Engineer: My starting design is an antibody Fv: VH: EVQLVQSGAEVKKPGSSVKVSCKASGYDFSNYSISWVRQAPGQGLEWMGEISLIFDRTYYAQKFQGRVTITADESTSTAYMELSSLRSEDTAVYYCARGILPHDWFDYWGQGTLVTVSS VL: NFMLTQPHSVSESPGKTVTISCTRSSGSIGSQEVQWYQQRPGSAPTTVIYRNSNRPSGVPDRFSGSIDSSSNSASLTISGLKTEDEADYYCQSYDSSLDELVFGGGTKLTVL

Its target is the EIIA type-1 domain of the Escherichia coli PTS system beta-glucoside-specific EIIBCA component: DTTFASGLLGKGIAILPSVGEVRSPVAGRIASLFATLHAIGIESDDGVEILIHVGIDTVKLDGKFFSAHVNVGDKVNTGDRLISFDIPAIREAGFDLTTPVLISN

Modelled complex:
Amino acid sequence: DTTFASGLLGKGIAILPSVGEVRSPVAGRIASLFATLHAIGIESDDGVEILIHVGIDTVKLDGKFFSAHVNVGDKVNTGDRLISFDIPAIREAGFDLTTPVLISN
Amino acid sequence: EVQLVQSGAEVKKPGSSVKVSCKASGYDFSNYSISWVRQAPGQGLEWMGEISLIFDRTYYAQKFQGRVTITADESTSTAYMELSSLRSEDTAVYYCARGILPHDWFDYWGQGTLVTVSS
Amino acid sequence: NFMLTQPHSVSESPGKTVTISCTRSSGSIGSQEVQWYQQRPGSAPTTVIYRNSNRPSGVPDRFSGSIDSSSNSASLTISGLKTEDEADYYCQSYDSSLDELVFGGGTKLTVL
Repeated sequence: DTTFASGLLGKGIAILPSVGEVRSPVAGRIASLFATLHAIGIESDDGVEILIHVGIDTVKLDGKFFSAHVNVGDKVNTGDRLISFDIPAIREAGFDLTTPVLISN
Repeated sequence: EVQLVQSGAEVKKPGSSVKVSCKASGYDFSNYSISWVRQAPGQGLEWMGEISLIFDRTYYAQKFQGRVTITADESTSTAYMELSSLRSEDTAVYYCARGILPHDWFDYWGQGTLVTVSS
Repeated sequence: NFMLTQPHSVSESPGKTVTISCTRSSGSIGSQEVQWYQQRPGSAPTTVIYRNSNRPSGVPDRFSGSIDSSSNSASLTISGLKTEDEADYYCQSYDSSLDELVFGGGTKLTVL
């Protein structure tokens, strides 16, 4: 479930997740995955790189509360699960889960 | 082509302030961040802080908290770093560098601005 | 908080392989990504490795990065050394406790 939220609008889209998972918006290949698992890049079959960054400043969590289900180089289809995360735990740790979705190329 | 062009060298007296500019071109300024990194003569690199235009947030290293102000003007695609209460140990080359996300790697660097604080 | 320690200098002959270490003083090296920057004299730094082991476009594949959890260190390895590789090299990571980027002290590479 995806909710559109303001506050990061100026360039790109921000989503306020209600479900603790990121699924691929396109068919393509995993181009990047942060070691802390809070951000992932997908290169679409058309060569567009999409960057999904779960929450604001969540890099500070050192990877806690995130799990990856893919690796860099994996081929993916629309709807494939990429990352899961624990919404209650992240909010209790004091982090905003507003999730920017950007074109990074 | 992506370019970060910084303002020219400055000579300052102790106790004064300096404001260095970093003009970006060749990309959508509002989708990126700008970090400031300095290097004293013969020394290593030192991160000072960062402005993220996507998150609309500014981050400062604790060492410089209270003395450094980092800003940006989206209409001119220019980032600024102002360092106040200058001391002789603030003599350094000041670099701006572009990243996509806060605390991310830097893909482009400015040419550097020498600030000399004379005693 | 932590420090990143690099050797002050390393040297090696053209065509050979050199490894530059970057040891984290506390907490796990693997908890945050490590970047490597090259700085030639009189120039701004450029990135040669990001996110532990990735090369930006235009960086030759003779540059490689790795993480060793047993020694709590990152390494930059340059094979097939060329005289143009003579530069200062800095590792960099993120300190989540301070919310700051941290650089190593730098390593001067001499190609003899």

How does it sit?

Analyst: All structures and outcomes here are computed predictions of the interface, not measurements. Numbering is sequential along each chain; binder residues are marked heavy or light, and all others are the target's.

Heavy F55 and heavy L101 cover a largely hydrophobic patch formed by target F34, L51, H53, I56 and P100. Heavy R57 and heavy Y59 engage target D57, while the light chain reaches target F34, A35, V59, K60 and D62.

Engineer: Heavy D104 rests against target F34. Would heavy D104P bind better or worse than the start, our first reference?

Analyst: Slightly worse, by prediction, so the reference stays. Proline still meets F34, and heavy W105 joins it, but light R51 loses F34 and light D99 loses K60. The stiffer backbone may shift the fit.

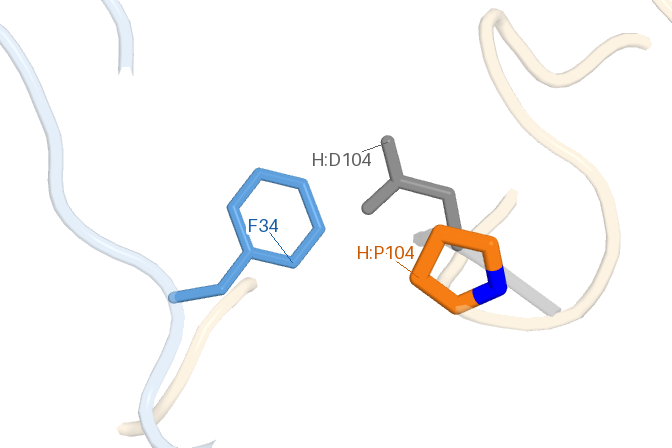
Heavy D104P beside target F34, with the old side chain gray, the new one orange and the target blue. Only one of the repeated predictions is pictured each time, with dashes for its possible hydrogen bonds; the text counts only contacts that most of the models share.

Engineer: Heavy F55 touches target H53, I56 and P100; light Q32 hydrogen-bonds to D62 and the V59 backbone. Would ordering heavy F55L/light Q32L give me a better binder?

Analyst: No, a far worse one is predicted. The complex cannot be placed reliably, so there are no new contacts to interpret. Losing the aromatic ring may matter, but neither substitution is isolated.

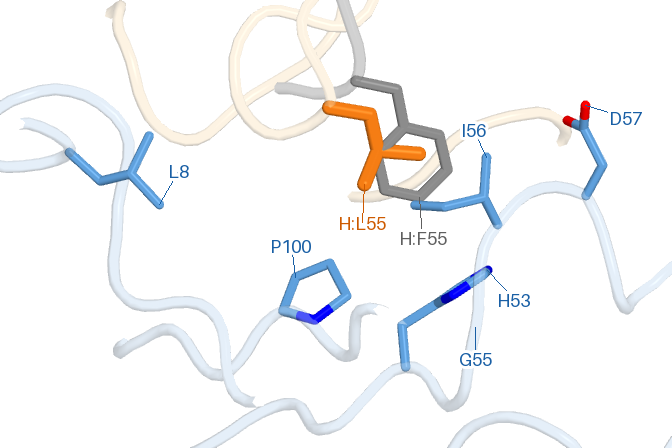
Heavy F55L with target L8, H53, G55, I56, D57 and P100.

Engineer: Light D99 lies against target K60. Does heavy F55L/light D99W, replacing that same ring, push affinity up or down?

Analyst: Far down, as modelled, again without a dependable binding arrangement. Heavy F55L is common to both steps and is the natural suspect, though its partners could also hurt.

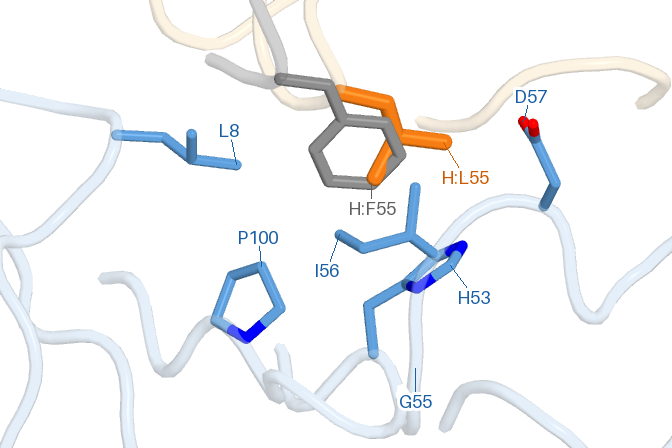
Heavy F55L among target residues including H53, I56 and P100.

Engineer: Heavy D28 has no stable contact, and light Q32 has its hydrogen bonds to target V59 and D62. Does heavy D28I/light Q32M bind less well than the reference?

Analyst: No, it is predicted to bind far better and becomes the reference. Heavy I28 reaches target G10, and light M32 lies against T36 and V59. Heavy H103 also gains F34 and a hydrogen bond to H38, while heavy I100 meets S104. Nonpolar side chains may suit these edges, though the credit belongs to the pair.

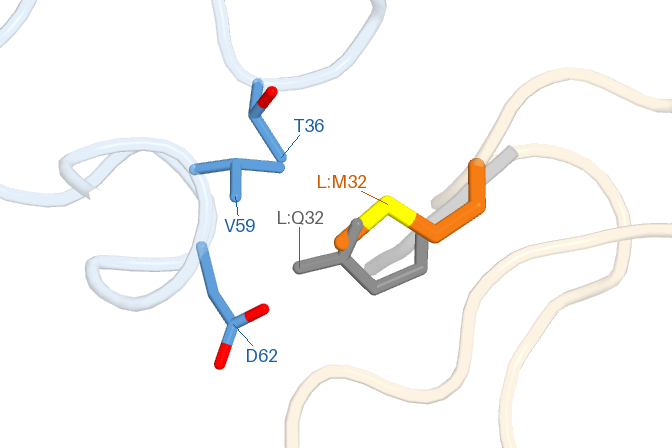
Light Q32M with target T36, V59 and D62.

Engineer: Heavy Y32 now hydrogen-bonds to target K11, while light R51 bonds to S32 and touches F34. Is heavy Y32E/light R51M an upgrade?

Analyst: No, more of a predicted sidegrade, and it is not kept. Heavy E32 loses K11, while light M51 fits against S32 and F34. Heavy H103 trades F34 and H38 for D57, so gains and losses may cancel.

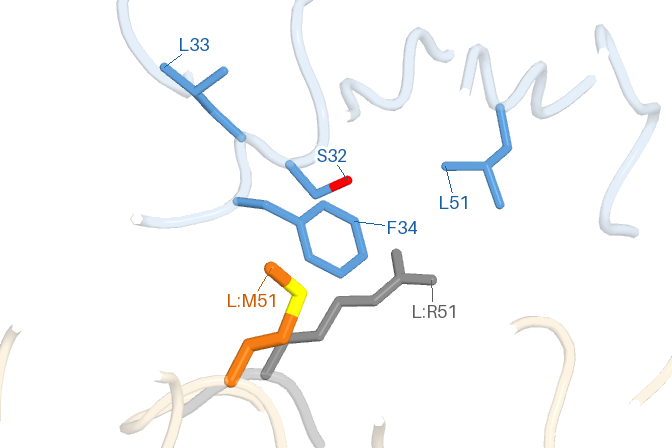
Light R51M with target S32, L33, F34 and L51.

Engineer: Heavy F55 sits on target H53 and I56, and heavy D104 on F34. Would heavy F55S/D104V bind better or worse?

Analyst: Far worse than the reference, in prediction, with no trustworthy placement. Small, polar serine probably cannot cover the patch as phenylalanine does, although the valine may contribute.

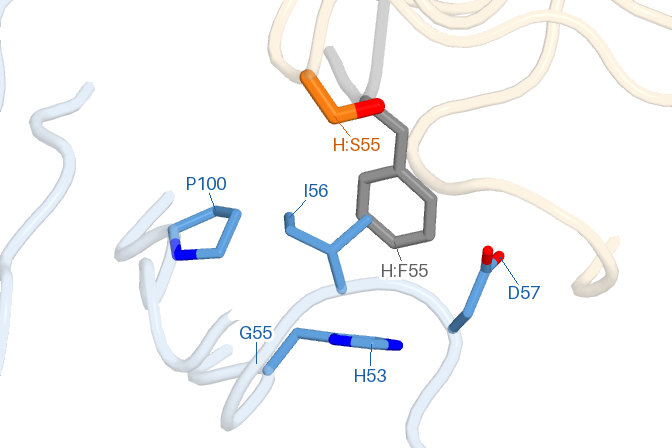
Heavy F55S with target H53, G55, I56, D57 and P100.

Engineer: Heavy I100 touches target S104, and heavy L101 touches F34, L51 and H53. Would ordering heavy I100L/L101I give me a better binder?

Analyst: Yes, a better binder is predicted, and it becomes the reference. Heavy L100 spans target L51, L102 and S104, while heavy I101 keeps L51 and H53. These side chains are isomers, so the pair's gain probably comes from branching that fits the surface more closely.

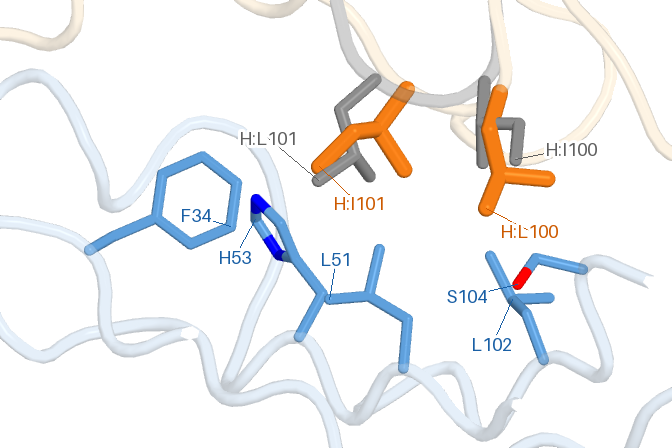
Heavy I100L/L101I with target F34, L51, H53, L102 and S104.

Engineer: Heavy I54 meets target P100, and heavy L100 has that span from L51 to S104. Does heavy I54Y/L100V push affinity up or down?

Analyst: Down, as computed. The tyrosine touches target K11, G12, P100 and L102 and hydrogen-bonds to the I13 and V101 backbones. However, the valine keeps only S104, and light D99 loses a salt bridge to K60. Lost hydrophobic packing may outweigh the new contacts, though the tyrosine could carry its own cost.

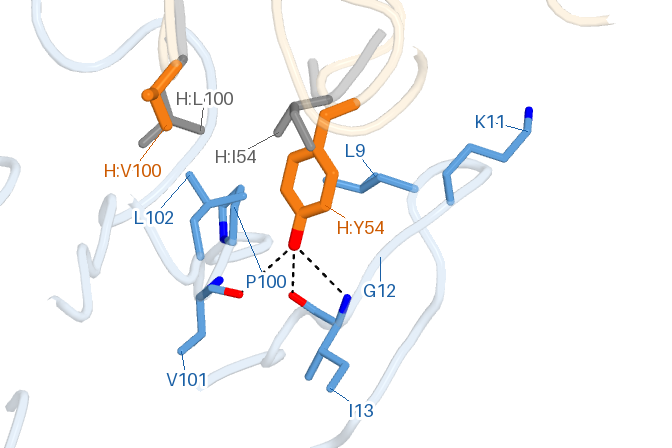
Heavy I54Y/L100V with target residues including K11, G12, I13, P100, V101 and L102.

Engineer: Heavy H103 contacts target F34 and V59 and hydrogen-bonds to H38 and H53; light S96 bonds to D62. Does heavy H103L/light S96K bind less well?

Analyst: Yes, far less well by prediction, and the binding geometry is uncertain. Leucine cannot make histidine's hydrogen bonds, and lysine may be too long for the serine's site despite complementing D62's charge. Either could be responsible.

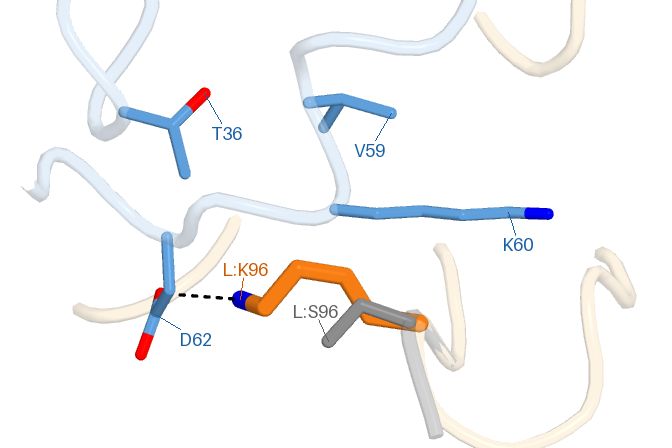
Light S96K with target T36, V59, K60 and D62.

Engineer: Light E100 makes no lasting contact with the target. Is light E100D an upgrade?

Analyst: No, a modelled sidegrade, so the reference stands. Aspartate has no lasting contact either, which probably explains the indifference. Elsewhere, heavy N31 gains target K11 and heavy R57 loses I56.

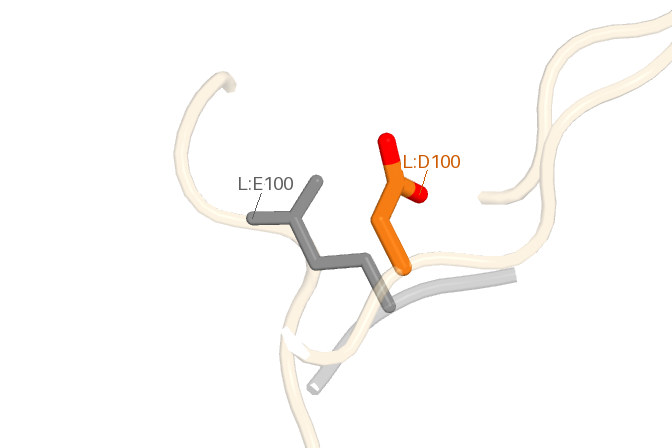
Light E100D, with no target residue near enough to draw.

Engineer: Heavy I54 still rests on target P100. Would heavy I54K bind better or worse?

Analyst: Slightly better, as predicted, making it the reference. Lysine lies against target L102 instead. Its long carbon chain may supply packing while the charged tip stays in water, but the contacts do not clearly explain the small gain.

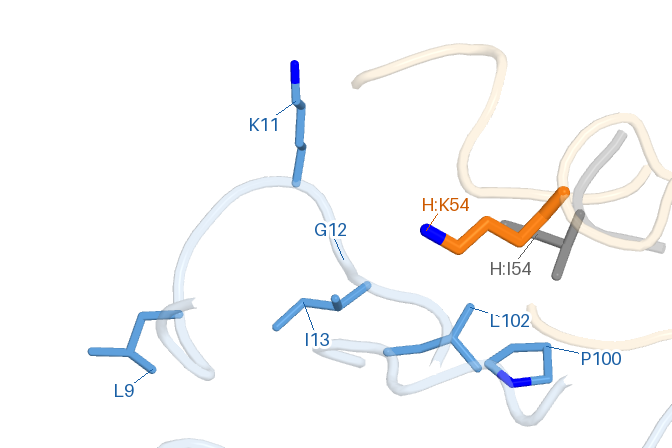
Heavy I54K with target L9, K11, G12, I13, P100 and L102.

Engineer: Heavy R57 touches target I56 and forms a salt bridge with D57. Would ordering heavy R57N give me a better binder?

Analyst: No, a worse one is expected. Asparagine hydrogen-bonds to D57 but gives up the salt bridge and the I56 contact, suggesting that arginine's charge and reach are useful here.

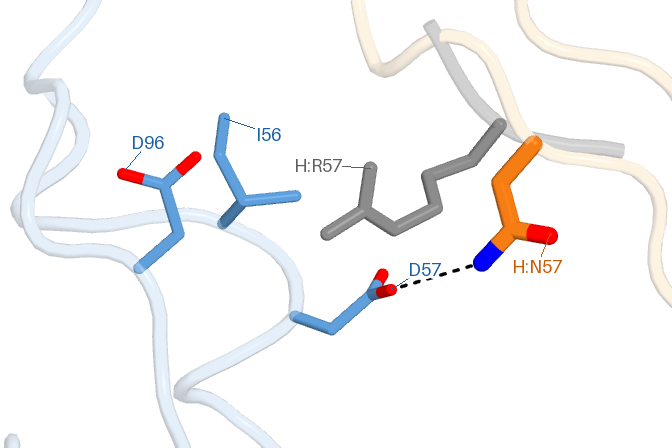
Heavy R57N with target I56, D57 and D96.

Engineer: Heavy L100 covers target L51, L102 and S104, and light S96 hydrogen-bonds to D62. Does heavy L100D/light S96I push affinity up or down?

Analyst: Far down, by prediction. Aspartate only grazes the leucine's partners, and isoleucine touches D62 without a hydrogen bond. Both look mismatched: a charge faces hydrophobic residues, and a hydrocarbon faces an acid. Their shares cannot be separated.

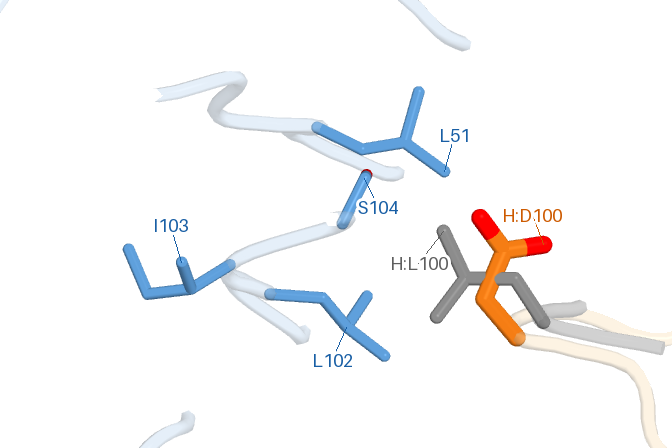
Heavy L100D with target L51, L102, I103 and S104.

Engineer: Heavy F55 lies against target H53, I56 and P100. Does heavy F55H bind less well than the reference?

Analyst: Yes, less well, as modelled. Histidine keeps the same partners, though heavy H103 loses V59. A smaller, more polar ring probably suits this patch less, consistent with the leucine and serine steps.

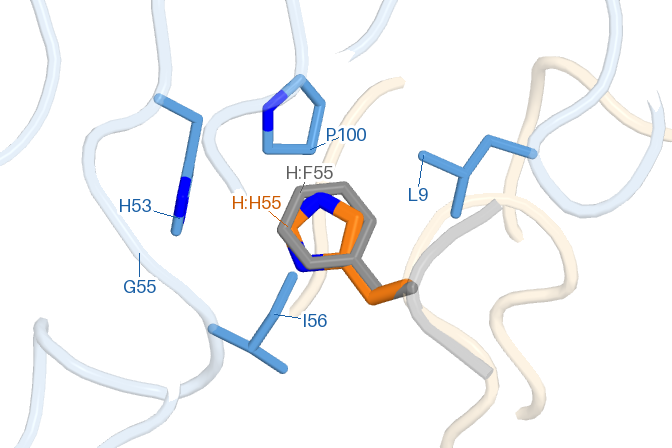
Heavy F55H with target L9, H53, G55, I56 and P100.

Engineer: Which design is best overall?

Analyst: The one carrying heavy D28I/I54K/I100L/L101I and light Q32M, predicted to bind far better than the start, with a confidently modelled interface: VH: EVQLVQSGAEVKKPGSSVKVSCKASGYIFSNYSISWVRQAPGQGLEWMGEISLKFDRTYYAQKFQGRVTITADESTSTAYMELSSLRSEDTAVYYCARGLIPHDWFDYWGQGTLVTVSS VL: NFMLTQPHSVSESPGKTVTISCTRSSGSIGSMEVQWYQQRPGSAPTTVIYRNSNRPSGVPDRFSGSIDSSSNSASLTISGLKTEDEADYYCQSYDSSLDELVFGGGTKLTVL

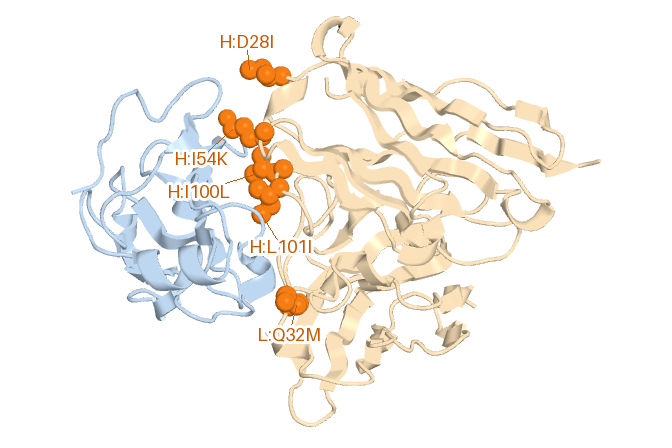
The final complex, with the target pale blue, the binder pale orange and side chains that differ from the start as orange spheres.

Engineer: What does this target want from a binder?

Analyst: The predictions favor a closely fitted hydrophobic centre: phenylalanine at heavy 55 against target H53, I56 and P100, with leucine at heavy 100 and isoleucine at heavy 101 across F34, L51, H53 and L102. At the edges, they favor heavy I28 and light M32 as a pair, and slightly prefer lysine at heavy 54.

They also favor polar partners for the target's charges, most directly heavy R57 for D57. The best design retains heavy Y59 at D57, light S96 at D62 and light D99 at K60, though no step isolates their value.

They disfavor smaller or more polar side chains at heavy 55, asparagine at heavy 57 and, slightly, proline at heavy 104. From paired substitutions only, they also caution against shortening or charging heavy L100 and against replacing heavy H103 or light S96.